Researcher: The target is the Bola-like protein from Erysiphe: MQQHQLLQFGPCNLRNNSNRSTATITTDSEHENNTSSSSSTVPVLVPPEHLNAAEKKIFHHLVQELKPTSLDIQDISGGCGSTYAIEIVSHCFSGLTLVQQQKLVYVALRDMIKNWHGVRIQTSPP

The starting minibinder is: MDDELFKLIEIYNEIMFVASKYWLETEGEVDFDDLYRYVDRELREKLSDREFEIMKKVIIEFLKQ

Predicted structure:
Amino acid sequence: MQQHQLLQFGPCNLRNNSNRSTATITTDSEHENNTSSSSSTVPVLVPPEHLNAAEKKIFHHLVQELKPTSLDIQDISGGCGSTYAIEIVSHCFSGLTLVQQQKLVYVALRDMIKNWHGVRIQTSPP
Amino acid sequence: MDDELFKLIEIYNEIMFVASKYWLETEGEVDFDDLYRYVDRELREKLSDREFEIMKKVIIEFLKQ
Repeated sequence: MQQHQLLQFGPCNLRNNSNRSTATITTDSEHENNTSSSSSTVPVLVPPEHLNAAEKKIFHHLVQELKPTSLDIQDISGGCGSTYAIEIVSHCFSGLTLVQQQKLVYVALRDMIKNWHGVRIQTSPP
Repeated sequence: MDDELFKLIEIYNEIMFVASKYWLETEGEVDFDDLYRYVDRELREKLSDREFEIMKKVIIEFLKQ
């Protein structure tokens, strides 16, 4: 494989990649060597403090699913929680058309968009 | 930004949203005709004839593997 960069998370999409499963690591009750990447000060994406609870939930979900290098989320429905603007930069988007990039985001959001009235998505490879 | 470009971006986003929700709801079991007809029905009052040509191209690309 390559070097010891965060690229070792495997392909970001589809989640049928399970390199983690070969680790047979801790169960939930045993937290061992949690933050493996201390050697490379990988910037951990932290949700901005101004995000409301719904925005933070979406933020954390997209970080898990698509492992973005940049992510911004805003409720653009005036606080109603029905319409969001999402700007996301991820290595998963490299080599894909814009339509396919956004399709990956929609797949990641499949359980959340059922009650949404709209979403504006901007995607980019790094 | 040009107002016309902004409108095209908004229409593109609406097409993607409507198509994606339906495609996910049907678990990807729709073909071009089904998805196109659904999106056409949902957006017919919002799109000009030219924007429907864009919709066709988007749906074709959306369904590509």

Modeller: All structures and binding changes here are computed predictions, not laboratory measurements.

Researcher: The first step is Tyr12Phe + Asp40Glu. The binder's Tyr12, in helix 1, rests against the target's Leu98, Val99 and Gln102, while Asp40 in helix 2 has no lasting contact. What happens?

Modeller: Predicted binding is improved, and this becomes the baseline. Phe12 keeps the same partners, Glu40 stays off the interface, and the binder's Asn13 gains a hydrogen bond to the target's Ile121 backbone. Dropping the hydroxyl may suit this largely nonpolar patch, though neither edit is tested alone.

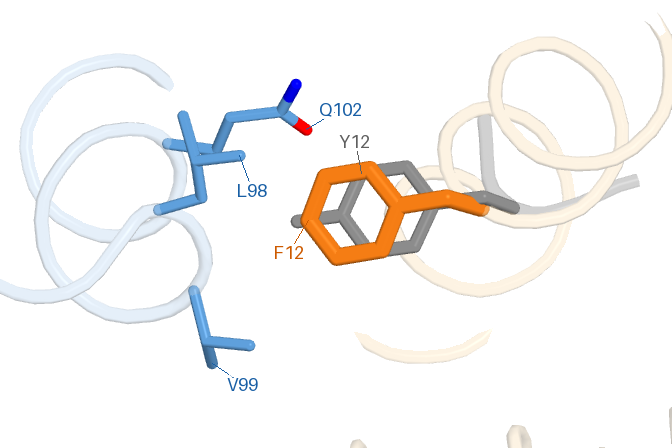
Tyr12Phe beside the target's Leu98, Val99 and Gln102, with the old side chain gray, the new one orange and target residues blue. In every panel, a dashed line is a polar contact in that particular model; the text counts only contacts that most of the models share.

Researcher: What about Val58Lys + Glu61Ser in helix 3? Val58 grazes the target's Val99. Glu61 lies against Thr97 and Val99, hydrogen-bonds to Thr97 and has a backbone hydrogen bond with Gln100.

Modeller: The pair is predicted to be very damaging. No reliable binding arrangement emerges, so I can only suggest that serine is too short to replace glutamate, or that lysine's charge is unwelcome near the target's Val99.

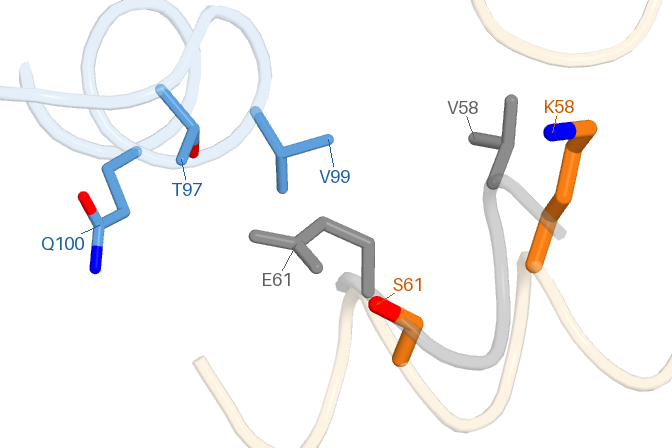
Val58Lys + Glu61Ser with the target's Thr97, Val99 and Gln100.

Researcher: And Val58Ala + Phe62Trp? Val58 has that light contact, and its helix 3 neighbour Phe62 meets the target's Val99 and Lys103, with a backbone hydrogen bond to the latter.

Modeller: Predicted binding is reduced. Ala58 still grazes Val99, and Trp62 adds the target's Tyr106 to the old contacts. However, the binder's Glu61 loses its bond to Thr97, and its Glu10 loses a salt bridge to Arg120. The larger ring may shift the fit.

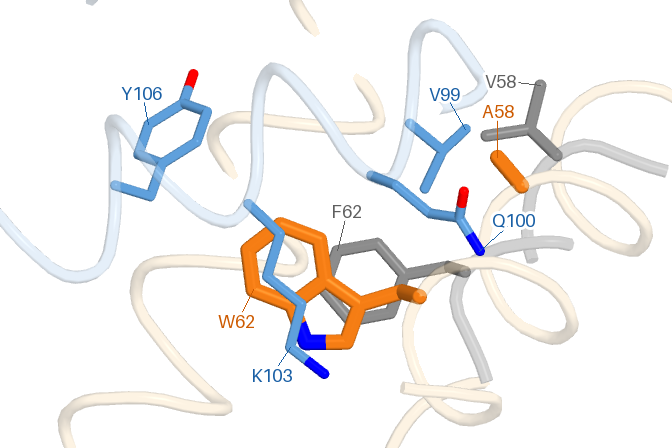
Val58Ala + Phe62Trp with the target's Val99, Gln100, Lys103 and Tyr106.

Researcher: Next is Phe17Lys + Glu61Trp. Phe17, in helix 1, nestles among the target's Tyr106, Ile113 and Trp116 through Val119, with a backbone hydrogen bond to Tyr106. Glu61 holds the Thr97 region.

Modeller: Predicted binding is greatly reduced, and the placement is too uncertain to read contacts. Putting a charge in a largely nonpolar site is probably costly, and tryptophan cannot mimic glutamate's carboxylate.

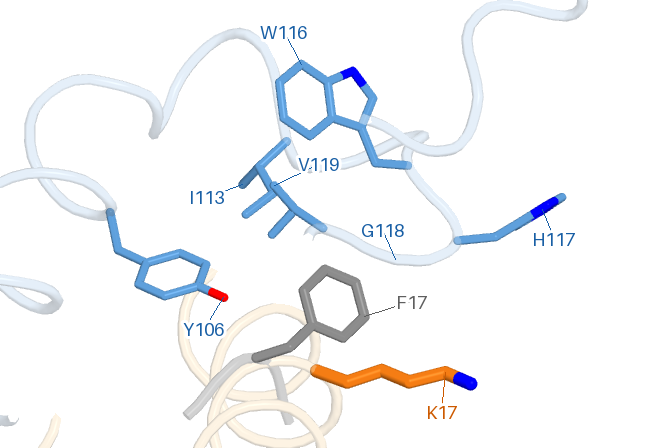
Phe17Lys, laid onto the earlier pose, with the target's Tyr106, Ile113 and Trp116 through Val119.

Researcher: How does Glu10Asp + Met16Trp fare in helix 1? Glu10 pairs with the target's Arg120, and Met16 lies across Val99, Gln102 and Tyr106.

Modeller: This is predicted to be highly damaging. Asp10 keeps the salt bridge and Trp16 keeps methionine's partners, but the binder's Phe12 comes away from the target's Leu98, Val99 and Gln102. Tryptophan, one turn along the helix, may prop that end away.

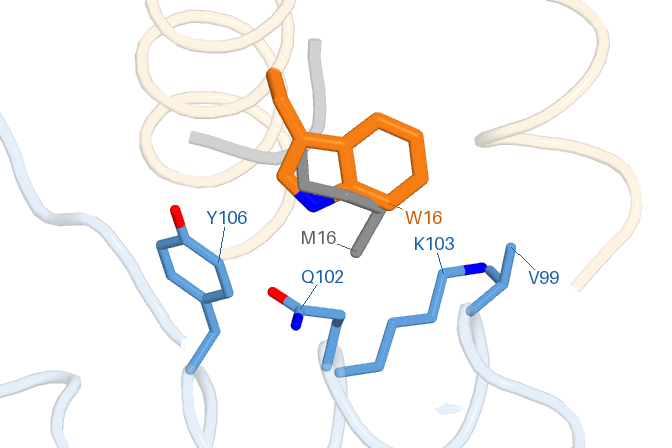
Met16Trp with the target's Val99, Gln102, Lys103 and Tyr106.

Researcher: Consider Phe17Ala + Trp23Tyr. Phe17 fills the site by the target's Tyr106, and Trp23, further along helix 1, covers Lys103 and Val107.

Modeller: Predicted binding is reduced. Ala17 only brushes Tyr106, and Tyr23 keeps Lys103 but misses Val107. The binder also loses Glu10's salt bridge and the bonds from Asn13 and Lys21 to the target's backbone. Both smaller side chains probably bury less nonpolar surface.

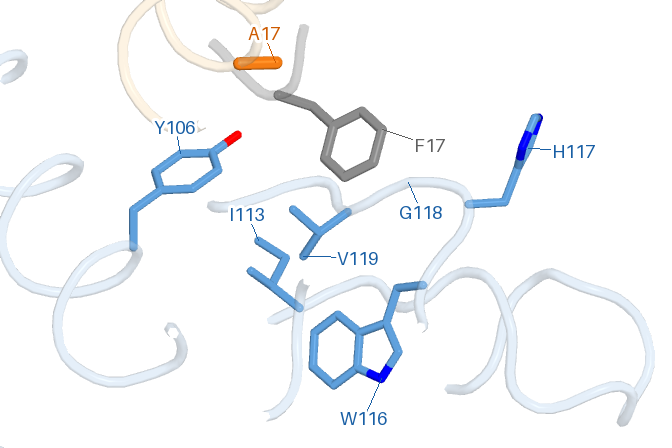
Phe17Ala with the target's Tyr106, Ile113 and Trp116 through Val119.

Researcher: What of Asn13Gln + Met16Trp? Asn13, in helix 1, hydrogen-bonds to the target's Gln102 and Ile121 backbone, while Met16 spans Val99, Gln102 and Tyr106.

Modeller: There is a large reduction in predicted binding. Gln13 leans on Arg120 without either hydrogen bond. The binder's Trp23 and Gln65 newly reach the target's Leu6 and Val99, respectively. Trp16 keeps its partners, yet Phe12 detaches again, which strengthens the suspicion that tryptophan is too bulky here.

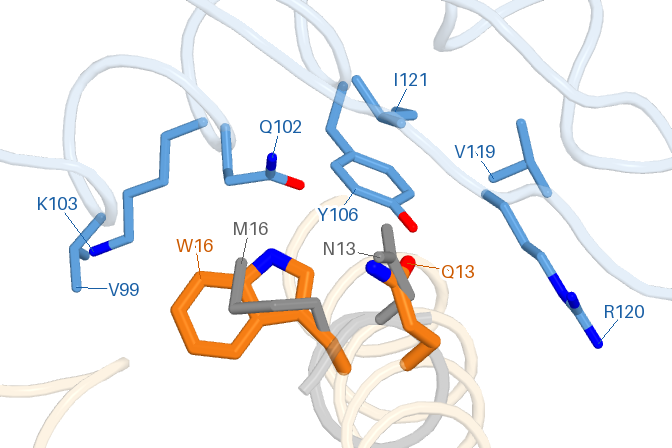
Asn13Gln + Met16Trp with target residues including Val99, Gln102, Tyr106, Arg120 and Ile121.

Researcher: Now Met16Phe + Leu24Phe. Met16 meets the target's Val99, Gln102 and Tyr106, and Leu24, also in helix 1, meets Tyr106, Val107 and Arg110.

Modeller: Together they are predicted to be strongly damaging. Phe16 adds the target's Lys103 and Phe24 adds Ile113, but the binder's Trp23 loses Lys103 and Val107, and Phe17 loses its backbone bond to Tyr106. The rigid rings seem to gain contacts at their neighbours' expense.

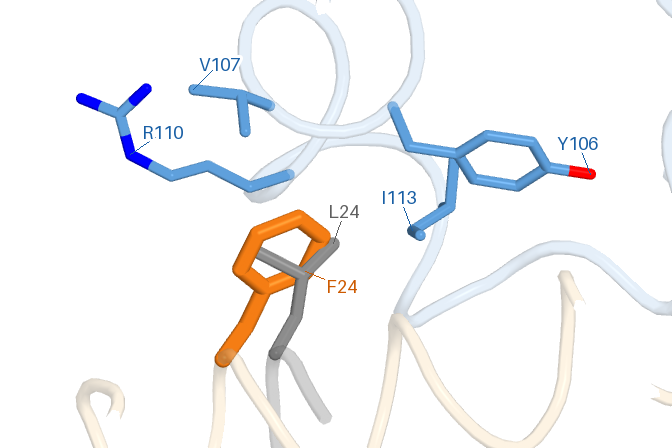
Leu24Phe with the target's Tyr106, Val107, Arg110 and Ile113.

Researcher: What follows from Glu10Tyr + Leu24Lys? Glu10 has its salt bridge to the target's Arg120, and Leu24 sits against Tyr106, Val107 and Arg110.

Modeller: Predicted binding is sharply reduced. Tyr10 touches Arg120 without the charge pairing, and Lys24 leaves leucine's patch, merely skimming the target's Asp111. The binder's Phe17 also loses Ile113, and Lys21 loses Lys114. A positive charge probably fits poorly on a nonpolar patch bordered by arginine.

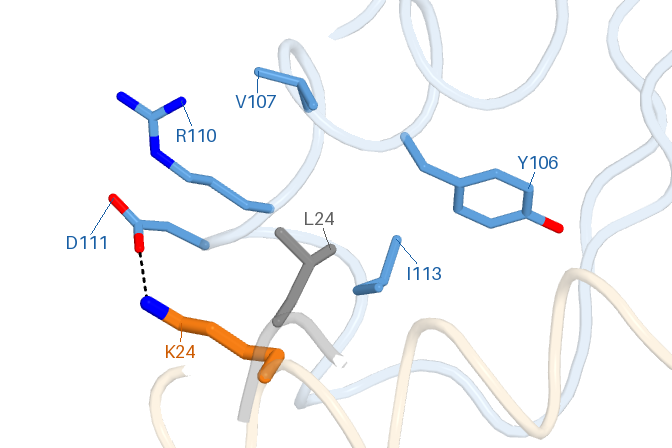
Leu24Lys with the target's Tyr106, Val107, Arg110, Asp111 and Ile113.

Researcher: Take Asn13Ser + Trp23Gln. Asn13 bonds to the target's Gln102 and Ile121, and Trp23 lies over Lys103 and Val107.

Modeller: These edits are predicted to be damaging. Ser13 only skims Tyr106, Val119 and Arg120, and Gln23 hardly reaches Lys103. The binder's Phe17 loses Ile113, and Leu24 loses Tyr106. Serine likely lacks the reach for asparagine's bonds, and glutamine lacks tryptophan's broad face.

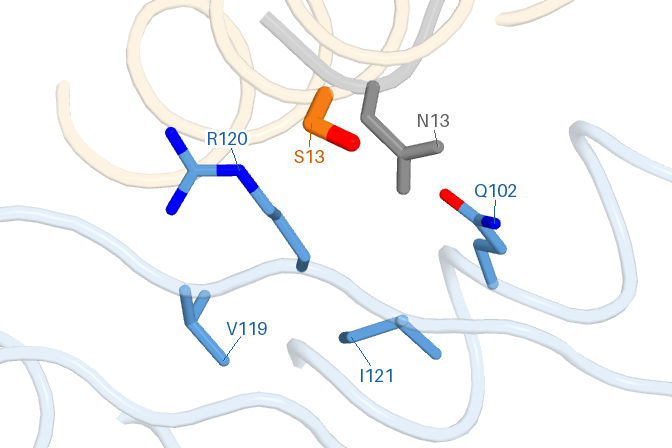
Asn13Ser with the target's Gln102, Val119, Arg120 and Ile121.

Researcher: How about Glu61Ile + Gln65Arg? Glu61 engages the target's Thr97, Val99 and Gln100, and Gln65, at the binder's tail, touches and hydrogen-bonds to Gln100.

Modeller: Predicted binding is much reduced. Neither new residue keeps a stable contact, although the binder's Leu63 now meets Val99. In helix 1, Asn13 and Lys21 lose bonds to the target's backbone, and Phe17 stops packing against Tyr106. Isoleucine's side chain cannot hydrogen-bond, so losing an anchor may let the binder shift.

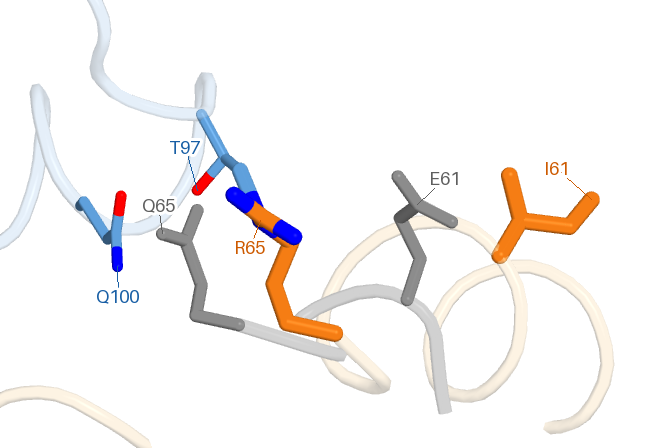
Glu61Ile + Gln65Arg, with the old binder laid onto the new pose, beside the target's Thr97 and Gln100.

Researcher: And Met16Phe + Lys21Trp? Met16 contacts the target's Val99, Gln102 and Tyr106. Lys21, in helix 1, rests on Lys114 and hydrogen-bonds to the backbone of Lys114 and Trp116.

Modeller: The combination is predicted to be severely damaging. Phe16 keeps its partners, but Trp21 only brushes Ile113 and Lys114. The binder's Asn13, Phe17 and Glu61 lose hydrogen bonds as well. Lysine's flexible amine probably suits that target loop's backbone better, though the ring at 16 may share the blame.

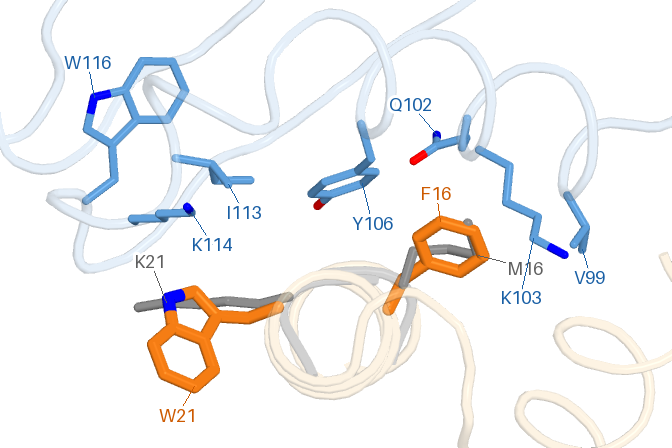
Met16Phe + Lys21Trp with target residues including Val99, Gln102, Tyr106, Lys114 and Trp116.

Researcher: Next comes Lys7Arg + Ile59Leu, in helices 1 and 3. Neither old residue has a persistent target contact.

Modeller: This is predicted to be advantageous and becomes the baseline, retaining Phe12 and Glu40. Neither new residue engages the target, and the binder's Glu10 loses its salt bridge to Arg120, so that bridge looks dispensable. The contacts don't explain the gain.

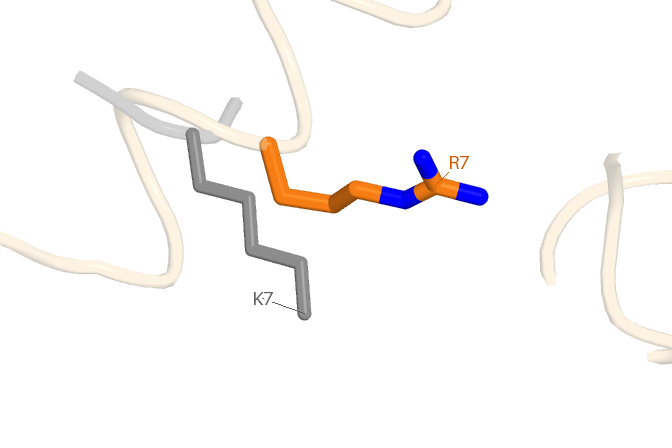
Lys7Arg, with no target residue close enough to draw.

Researcher: What about Phe6Lys + Gln65Asn? Phe6, early in helix 1, has no regular contact, and in this baseline Gln65 just skims the target's Gln100 and Lys103.

Modeller: Predicted binding is essentially unchanged, so the baseline stays. Lys6 remains off the interface and Asn65 makes the same light contacts. Both positions probably contribute little.

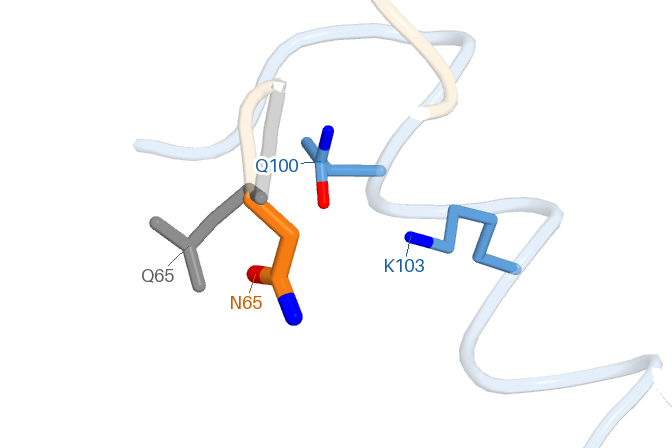
Gln65Asn with the target's Gln100 and Lys103.

Researcher: Then Asn13Gln + Phe17Val. Asn13 now lies against the target's Arg120 and bonds to the Ile121 backbone, while Phe17 contacts Tyr106 and Trp116 through Val119.

Modeller: Here predicted binding is reduced. Gln13 keeps the Ile121 bond, but Val17 retains only Val119, and the binder's Lys21 loses its contact with Ile113. Valine is nonpolar but probably too small for the site.

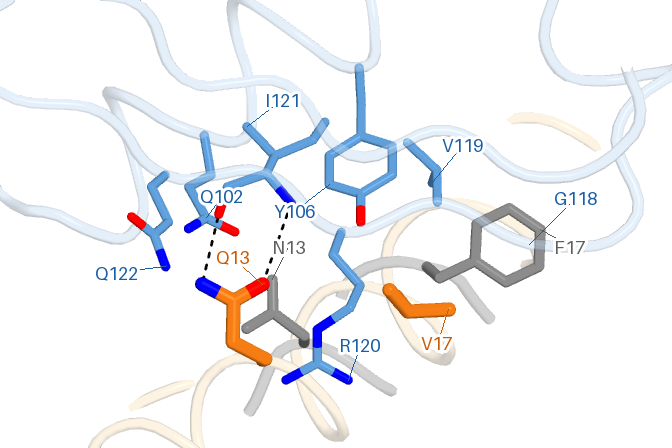
Asn13Gln + Phe17Val with target residues including Tyr106 and Gly118 through Ile121.

Researcher: And Asn13Asp + Phe17His, starting from those same contacts around the target's Ile121 and Tyr106?

Modeller: That pair is predicted to be damaging. Asp13 trades the Ile121 bond for a salt bridge to Arg120. His17 hydrogen-bonds to Tyr106 and the His117 backbone and touches His117 and Gly118, but loses Trp116 and Val119. The new polar bonds apparently fail to repay what is lost.

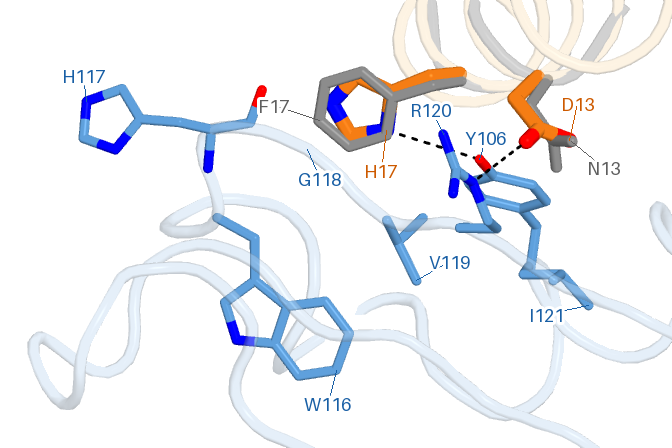
Asn13Asp + Phe17His with the target's Tyr106 and Trp116 through Ile121.

Researcher: How does Met16Leu + Phe17Leu do? Met16 now rests on the target's Val99 and Gln102, and Phe17 stretches from Tyr106 to the Trp116 through Val119 segment.

Modeller: Predicted binding is greatly reduced. Leu16 keeps its partners, while Leu17 holds only Tyr106 and Gly118. The binder's Asn13 bonds to Gln102 instead of Ile121, Leu24 loses Val107, and Glu61 loses its backbone bond with Gln100. Shape seems to matter alongside hydrophobicity, since leucine is branched where methionine is slender and phenylalanine flat.

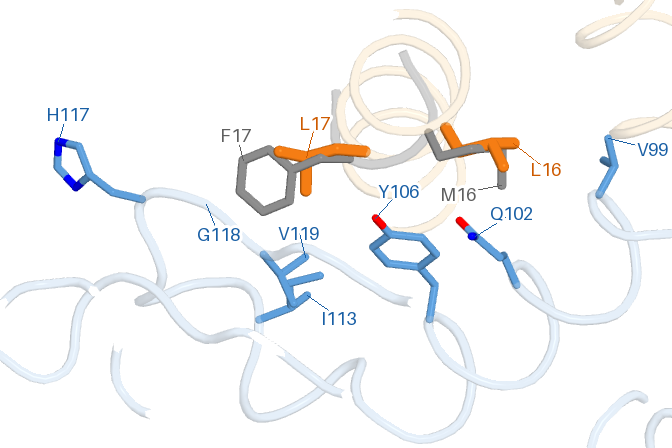
Met16Leu + Phe17Leu with target residues including Val99, Gln102, Tyr106, Gly118 and Val119.

Researcher: What about Asn13Tyr + Ser20Glu? Asn13 meets the target's Arg120 and Ile121, and Ser20, in helix 1, sits against Tyr106.

Modeller: This step is predicted to be very damaging, with no trustworthy placement of the binder. Both side chains grow, so crowding is plausible, as is the cost of burying glutamate's charge.

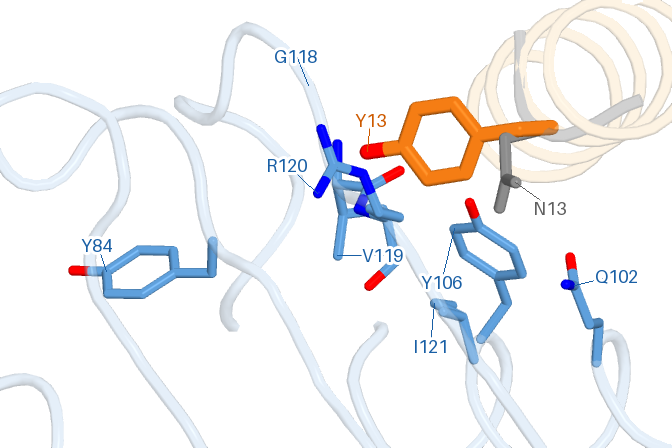
Asn13Tyr, laid onto the earlier pose, with target residues including Gln102, Tyr106, Arg120 and Ile121.

Researcher: Which design is best overall?

Modeller: The baseline carrying Lys7Arg + Tyr12Phe + Asp40Glu + Ile59Leu, whose predicted binding is improved over the start and whose interface is confidently modelled: MDDELFRLIEIFNEIMFVASKYWLETEGEVDFDDLYRYVERELREKLSDREFEIMKKVLIEFLKQ

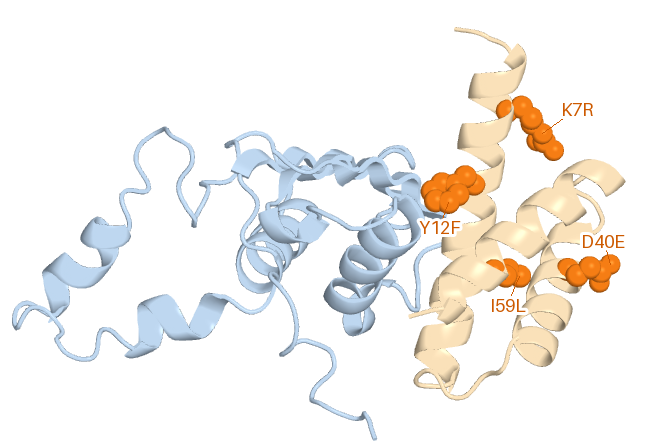
The final complex, with the target pale blue, the binder pale orange and side chains that differ from the start as orange spheres.

Researcher: What does this target want from a binder?

Modeller: Since the edits come in pairs, preferences at single positions are inferences. The predictions favor a closely fitted, mostly nonpolar face on helix 1. The binder's Phe12 and slender Met16 cover the target's Val99 and Gln102, and aromatic Phe17 fills the site between Tyr106 and Trp116 through Val119. Small Ser20 sits against Tyr106, while broad Trp23 and aliphatic Leu24 cover the target helix from Lys103 to Arg110.

They also favor a compact amide at binder position 13 for the target's Ile121 backbone, and flexible Lys21 near Ile113. From helix 3, the binder's Glu61 hydrogen-bonds to the target's Thr97, and Phe62 lies against Val99 and Lys103.

The predictions argue against bulky rings at binder positions 16, 21 and 24, smaller or polar replacements for Phe17 and Trp23, new charges at 17, 20 or 24, and giving up Glu61. They favor keeping the whole face seated over adding a contact that displaces its neighbours.